Target, a YwqK family antitoxin from a Chitinophagaceae bacterium (possibly one domain of the protein): MKIISFFVAISMLFITGCQQQKVNDKIIASSFIDSIIKKSDSSYEKAYYRSDFVTAQYYVNKKDSTLCQLMKDSADNIRQVIITKKDTRIFYGSYYTNGQIQADLPLDAFGQYHGTGKFYYEDGSLQSTGNYTHGFKTGTWKVYDEKGKETATDNFDQNGNLMPQKMP

Starting binder, an 87-residue minibinder: MEITEEKIEEMVEKLIEILAAEGLDREEIADEVADTVREAAAESENPDELEIHGSELVVKRLKSFNFRMNAELYALVLNALYELMKQ

Predicted starting complex, target first:
């Protein structure tokens, strides 16, 4: 009597890498950063002896005056990215060691923070959000705990000065 | 080549002003901010490096002054130095 158990674990091979694509959906800025790095014509690295960032990697494209600055920790994780073109910031992002975005700050045409800024916890939940106007926090800023509960509200005038506390 | 003493003094004063507006005591932080900016300048080859290294080093050294939101404080300091280096 022969029991055929050729139910090999082939079904596990049919499970596509959908998780890879979900991660990629969260890293649009990473795809842009990779493009900038690939277009560079030179690069150098700098070590900082009293910094939380152990090294900074610099990628230069002299044809279009692009500079990409990658701040890395001791485990080689990218923690911060700043890109300038013709000396104007066109991108800023900061990241946790697990690759989750920490600061998502839109820039105006002069490279200053402008529009809705968002700061995140390491698990991807919102930590704080509010408006930037030409580099300054303006209006109402809300602060949350990791469960999504609002724990504070700060109000800023048009010059970025914290106004007297408004009690919830 | 554009990291002048005058620029360093502007950076120091601007940072103290911003940090005081965030609630830090100006007299408690002034020497630490000045020393930190000068250290970052000495390690920097150009203004772009000073902007980043100075911002990180200032925020790192001010953690003991009761600021726990490093990302928001860092963003504030970085933007101020970015603006100064553009002038």
């Amino acid at each position: 009597m022969k029991i055929i158990s050729f139910f090999v674990a082939i079904s596990m091979l049919f499970i596509t890498g959908c998780q890879q694509q979900k991660v990629n959906d969260k890293i649009i800025a990473s795809s842009f950063i990779d493009s900038i790095i690939k277009k560079s014509d030179s690069s150098y690295e700098k070590a900082y002896y009293r910094s939380d960032f152990v090294t900074a990697q610099y990628y230069v494209n002299k044809k279009d005056s692009t500079l990409c600055q990658l701040m890395k920790d001791s485990a080689d994780n990218i923690r911060q990215v700043i890109i300038t073109k013709k000396d104007t910031r066109i991108f800023y992002g900061s990241y946790y060691t697990n690759g989750q975005i920490q600061a998502d700050l839109p820039l105006d045409a002069f490279g200053q923070y402008h529009g809705t800024g968002k700061f995140y916890y390491e698990d991807g939940s919102l930590q704080s959000t509010g408006n930037y106007t030409h580099g300054f926090k303006t209006g109402t800023w809300k602060v949350y705990d990791e469960k999504g509960k609002e724990t504070a509200t700060d109000n800023f005038d048009q010059n970025g000065n914290l106004m007297p506390q408004k009690m919830p | 080549m554009e990291i002048t003493e005058e620029k360093i003094e502007e950076m120091v004063e601007k940072l103290i002003e911003i940090l005081a507006a965030e609630g830090l005591d100006r007299e408690e932080i002034a020497d630490e901010v000045a020393d930190t900016v000068r250290e970052a300048a000495a390690e920097s080859e150009n203004p772009d490096e000073l902007e980043i290294h100075g911002s990180e080093l200032v925020v790192k050294r001010l953690k003991s002054f009761n600021f726990r939101m490093n990302a928001e404080l860092y963003a504030l300091v970085l933007n101020a130095l970015y603006e100064l280096m553009k002038q």

The site lay across the target's β-strands and adjoining loops. Binder helix 3 faced target Lys46, Tyr48, Arg50, Asp52 and Met71, while helix 4 ran past target Arg89, Tyr92, Tyr113 and Phe119. Nothing was tested experimentally, and all structures and effects on binding are model predictions. Each design added mutations to the parent sequence, the best obtained up to that point, and was compared with it.

Design 1, His53→Tyr with Lys86→Arg, came out ahead in the prediction and became the parent sequence. On helix 3, the tyrosine kept the histidine's contact with target Tyr48 and also reached target Met71. On helix 4, the lysine had only grazed target Asp87 and Thr88, whereas the arginine formed a salt bridge and a backbone hydrogen bond with Asp87. Either broader aromatic packing or the new polar anchor could account for the gain.

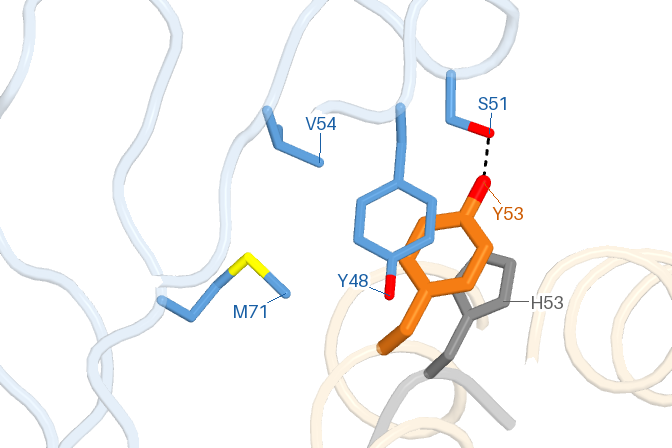
His53→Tyr near target Tyr48 and Met71, with the old side chain in gray, the new one in orange and target residues in blue. Each close-up shows one of several predicted models, with close polar atoms joined by dashes; the description keeps to bonds found in a majority of the models.

Design 2 paired Asp48→Asn with Ala75→Ile and finished level in the prediction, so neither was kept. Asparagine stayed against target Leu67 while removing a negative charge near target Asp87. Isoleucine extended the alanine's contacts with target Tyr113 and Phe119 to Tyr92, Leu105 and Tyr132, but lost the backbone hydrogen bond to Tyr113. This largely aromatic pocket apparently tolerated a larger nonpolar residue.

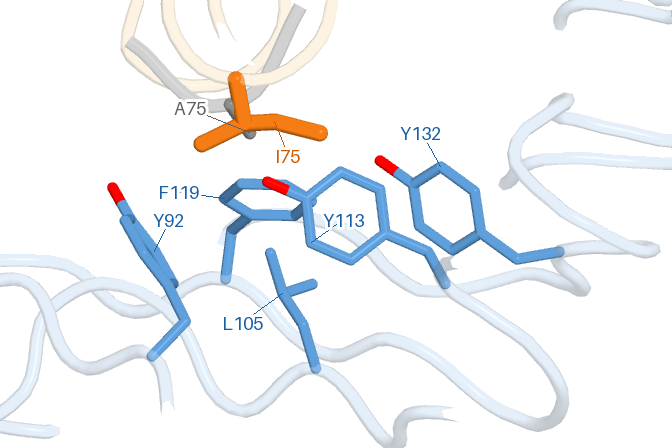
Ala75→Ile among target Tyr92, Leu105, Tyr113, Phe119 and Tyr132.

Asp48→Met and Leu84→Val put design 3 ahead in the prediction, and both entered the parent sequence. Methionine offered target Leu67 a nonpolar partner, removed the like charge near target Asp87 and gained a backbone hydrogen bond to target Gln69. Binder position 84 had no persistent target contact either way, and binder Arg86 lost its salt bridge. Since asparagine had also removed the charge without a net gain, methionine's hydrophobic character may have mattered.

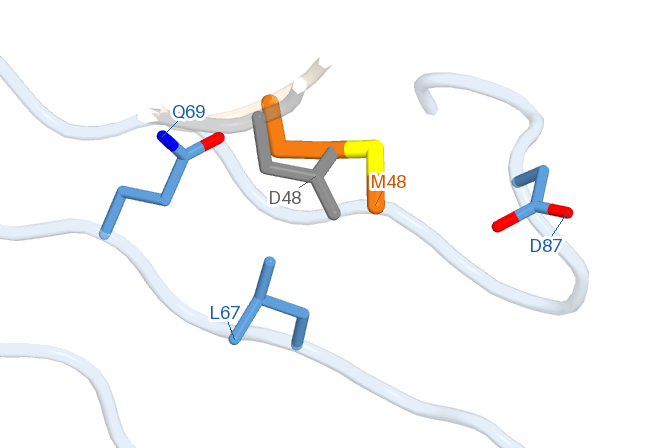
Asp48→Met with target Leu67, Gln69 and Asp87.

Design 4, Ile52→Tyr with Ala75→Lys, came out far behind in the prediction. The isoleucine had rested against target Met71 and Ile82. Tyrosine kept Met71 but exchanged Ile82 for target Tyr48, Phe53 and a hydrogen bond to Ser51. Lysine added contacts in the alanine's pocket, including hydrogen bonds to target Ser94 and Gln102. Those gains may have been outweighed by the cost of burying a charge or accommodating the larger ring.

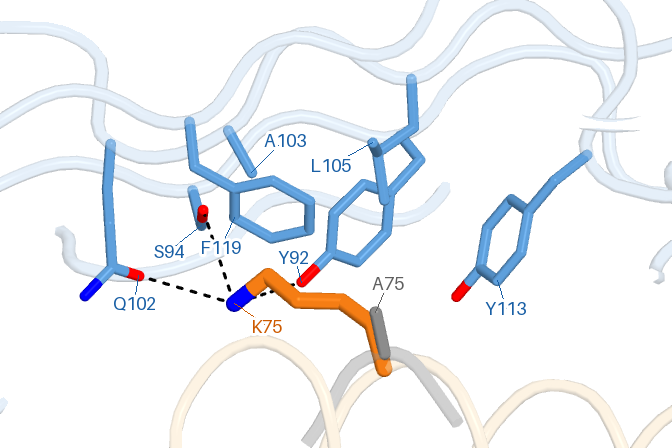
Ala75→Lys among target Tyr92, Ser94, Gln102, Leu105, Tyr113 and Phe119.

With Glu49→Val and Ala75→Arg, design 5 fell far behind in the prediction and could not be placed reliably on the target. In the parent sequence, Glu49 on helix 3 formed a salt bridge with target Lys46 and a hydrogen bond with target Tyr44, which a valine side chain cannot do. Arginine again brought a long, charged group to position 75. Either mutation could have been responsible.

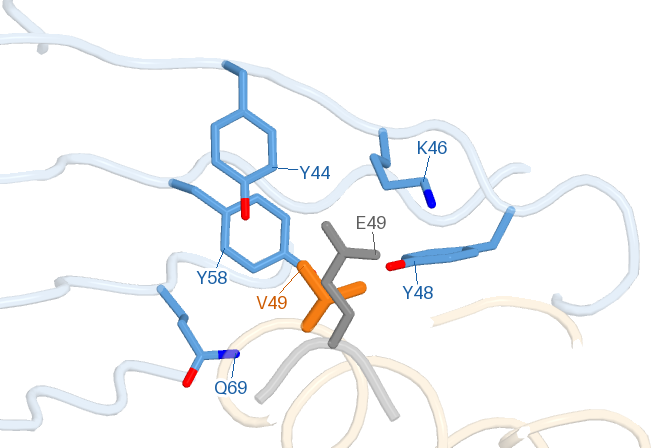
Glu49→Val, superimposed on the parent pose, near target Tyr44, Lys46 and Tyr58.

The prediction left design 6, Ile52→Glu with Glu72→Asp, about even with the parent sequence, which was retained. Glutamate gave up target Ile82 but still touched target Met71 and hydrogen-bonded to target Gln69, so position 52 did not seem to require a hydrophobic residue. On helix 4, the shorter aspartate lost the hydrogen bond to target Ser128 while preserving the contact with target Phe119 and the salt bridge to target Lys137.

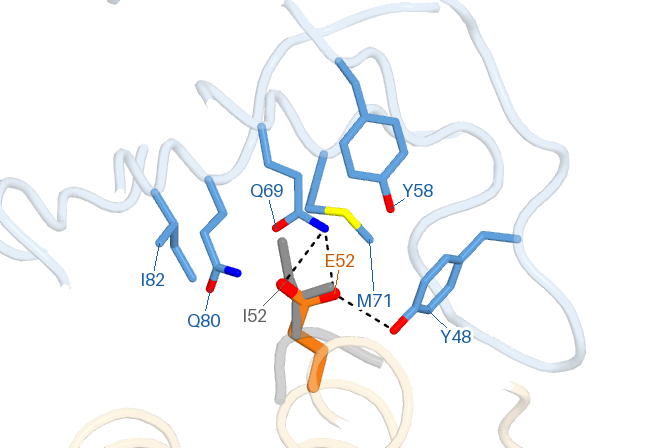
Ile52→Glu near target Gln69, Met71 and Ile82.

Design 7 carried Arg68→Ile and Tyr82→Arg and came out far behind in the prediction, with no dependable binding mode. Arg68, in a binder loop, had formed a salt bridge with target Asp154 that isoleucine could not replace. Binder Tyr82 had lain against target Arg89, Phe110 and Gly111, hydrogen-bonding to the backbone of Arg89 and Phe110. An arginine there would remove the ring and might be repelled by Arg89.

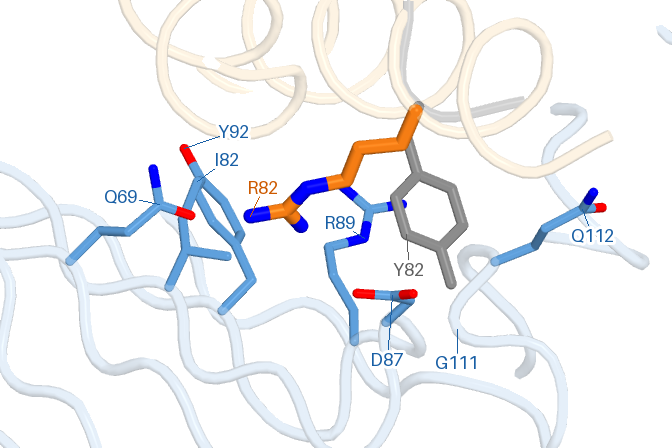
Tyr82→Arg, superimposed on the parent pose, near target Asp87, Arg89 and Gly111.

Ile52→Tyr, now combined with Glu72→Leu, left design 8 far behind in the prediction. The tyrosine again lost target Ile82, this time settling against target Gln69, Met71 and Gln80. Leucine kept the contact with target Phe119 but forfeited the glutamate's bonds to target Ser128 and Lys137. A poorly fitting ring and a lost salt bridge were both plausible causes.

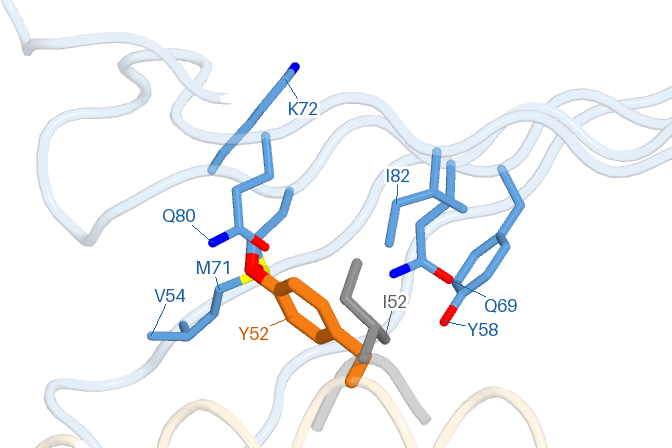
Ile52→Tyr near target Gln69, Met71, Gln80 and Ile82.

Design 9, Met69→Val with Leu76→Ala, came out ahead in the prediction and became the parent sequence. Met69, in the binder loop before helix 4, had touched target Gln127, but the valine made no lasting target contact. Neither did leucine or alanine at binder position 76. Binder Leu57 gained a contact with target Arg50, but the contacts offered no clear explanation for the improvement.

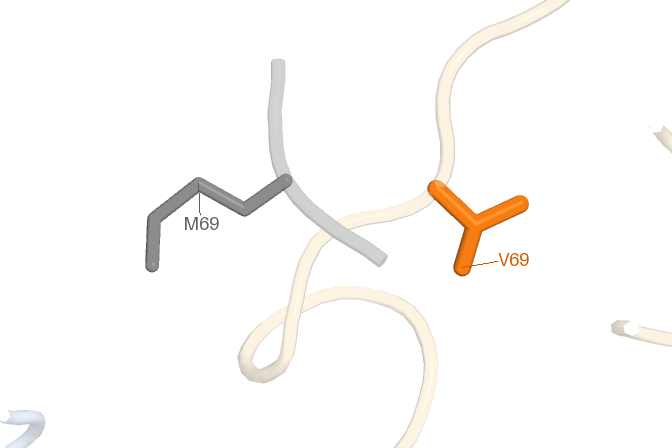
Met69→Val, with the old binder superimposed on the new pose and no target residue close enough to be drawn.

Leu57→Phe and Tyr82→Phe placed design 10 behind in the prediction. On helix 3, Phe57 kept the leucine's contact with target Arg50 but not that with target Ser51. Phe82 lay against target Thr88 and Arg89 and, lacking a hydroxyl, lost the hydrogen bonds to the backbone of target Arg89 and Phe110. This suggested that the tyrosine contributed more than its ring, although Phe57 may have shared the cost.

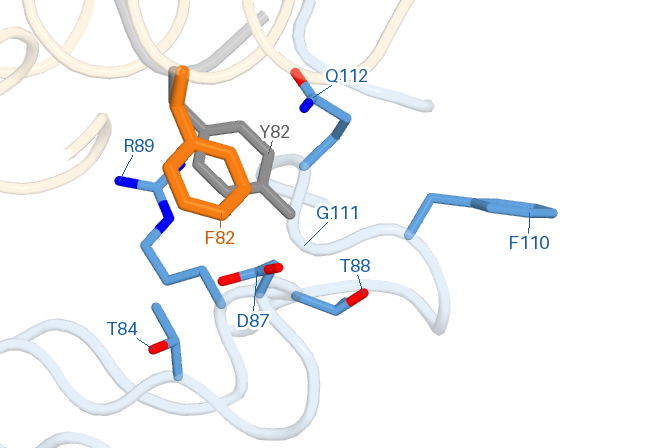
Tyr82→Phe near target Thr88, Arg89, Phe110 and Gly111.

Design 11, Lys60→Leu with Ala71→Arg, ended far behind in the prediction, and its position on the target was uncertain. Leucine could not reproduce the salt bridge from Lys60, on helix 3, to target Asp52. Ala71, on helix 4, had sat close against target Gln102 and Phe119, where there may have been too little room for arginine.

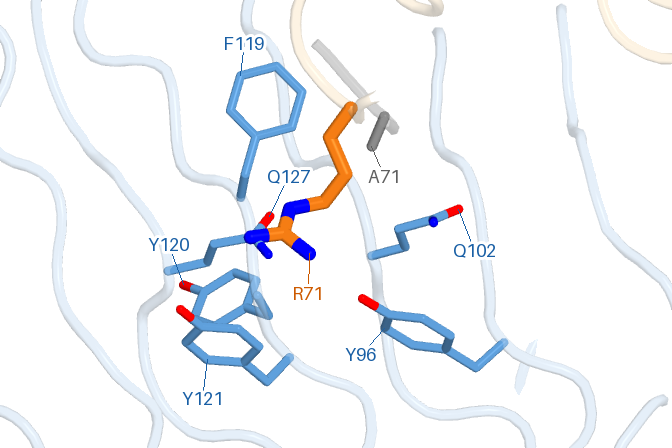
Ala71→Arg, superimposed on the parent pose, near target Gln102 and Phe119.

Glu72→Trp and Asn79→Met sent design 12 far behind in the prediction. Like leucine before it, tryptophan touched target Phe119 but lost the bonds to target Ser128 and Lys137. Methionine lay against target Gln112 and Tyr113 without the asparagine's hydrogen bonds to target Arg89 and Gln112. Nonpolar contact seemed a poor substitute for these polar interactions on helix 4.

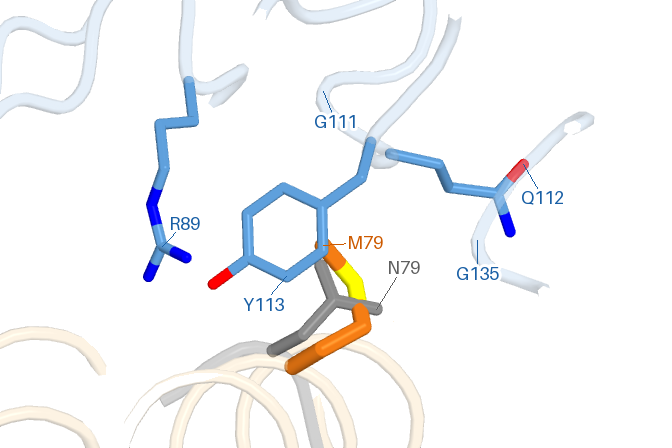
Asn79→Met near target Arg89, Gln112 and Tyr113.

In design 13, Tyr74→Ser and Tyr82→Val together came out behind in the prediction. Serine did not maintain Tyr74's contact with target Gln80. Valine only brushed target Arg89, Gly111 and Gln112 and lost Tyr82's hydrogen bonds to the target backbone. Both side chains were probably too short to span the gap from helix 4 to the target.

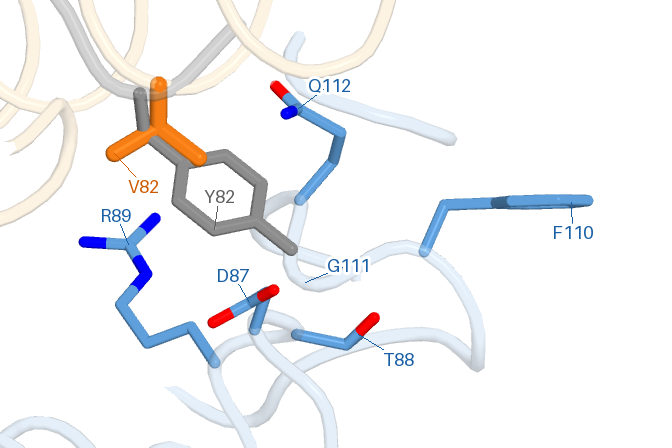
Tyr82→Val near target Arg89, Phe110, Gly111 and Gln112.

Design 14 combined Tyr53→Phe with the reversion Arg86→Lys and fell behind in the prediction. Phenylalanine met target Tyr48 as the tyrosine had. Lysine kept the hydrogen bond to the backbone of target Asp87 and added one to target Thr88. The contacts did not explain the decline, although it agreed with design 1 in favoring Tyr53 and Arg86 as a pair.

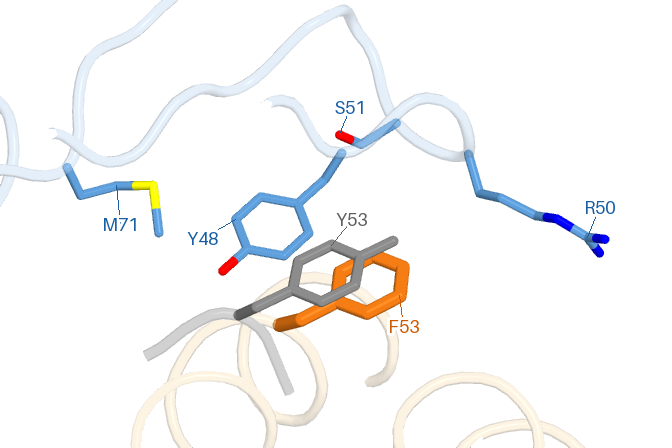
Tyr53→Phe near target Tyr48 and Met71.

Design 15, Ala75→Glu with Asn79→Asp, came out far behind in the prediction. Glutamate hydrogen-bonded to target Tyr92 and reached target Ala103 and Leu105, but lost the alanine's backbone hydrogen bond to target Tyr113. Aspartate formed a salt bridge with target Arg89 and lost the hydrogen bond to target Gln112. As with lysine and arginine, a charge in the largely nonpolar pocket around position 75 was a likely liability.

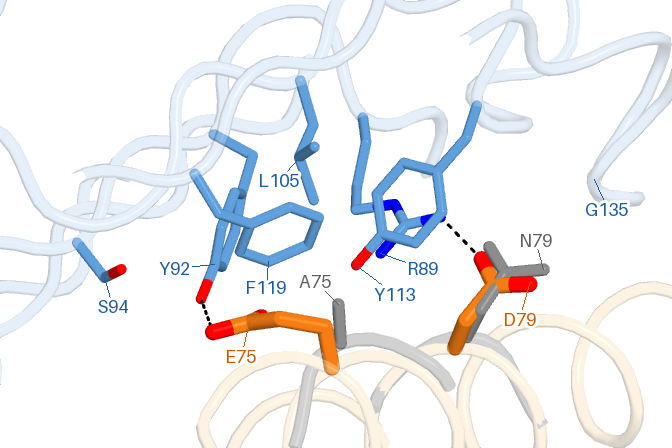
Ala75→Glu and Asn79→Asp near target Arg89, Tyr92, Leu105, Tyr113 and Phe119.

Design 9 was the best overall, coming out far ahead of the starting binder in the prediction, with a confidently modelled interface. It carried Asp48→Met, His53→Tyr, Met69→Val, Leu76→Ala, Leu84→Val and Lys86→Arg.

Final sequence: MEITEEKIEEMVEKLIEILAAEGLDREEIADEVADTVREAAAESENPMELEIYGSELVVKRLKSFNFRVNAELYAAVLNALYEVMRQ

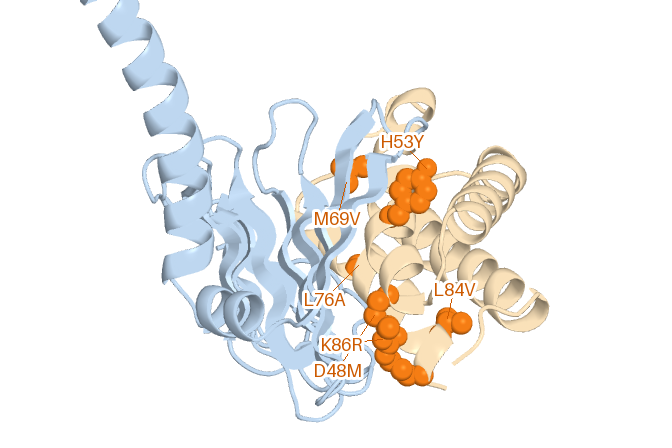
The final complex, with the target in pale blue, the binder in pale orange and side chains that differ from the start as orange spheres.

Because mutations came in pairs, the preferences at individual positions remain inferences. On binder helix 3, the predictions favored nonpolar Met48 against target Leu67, Tyr53 against target Tyr48, and a non-aromatic residue such as Ile52 beside target Met71. They also favored keeping acidic Glu49 opposite target Lys46 and basic Lys60 opposite target Asp52.

On binder helix 4, they favored a small residue at 71, an acid at 72 for target Lys137, and alanine or isoleucine at 75 in the pocket lined by target Tyr113 and Phe119. Further along, they favored Asn79 for hydrogen bonds to target Arg89 and Gln112, Tyr82 with its hydroxyl reaching the target backbone, and Arg86 beside target Asp87. They argued against a charge at binder position 75, tyrosine at 52, replacing Tyr82, and exchanging salt-bridging residues for hydrophobic ones, and they did not reward additional contacts for their own sake.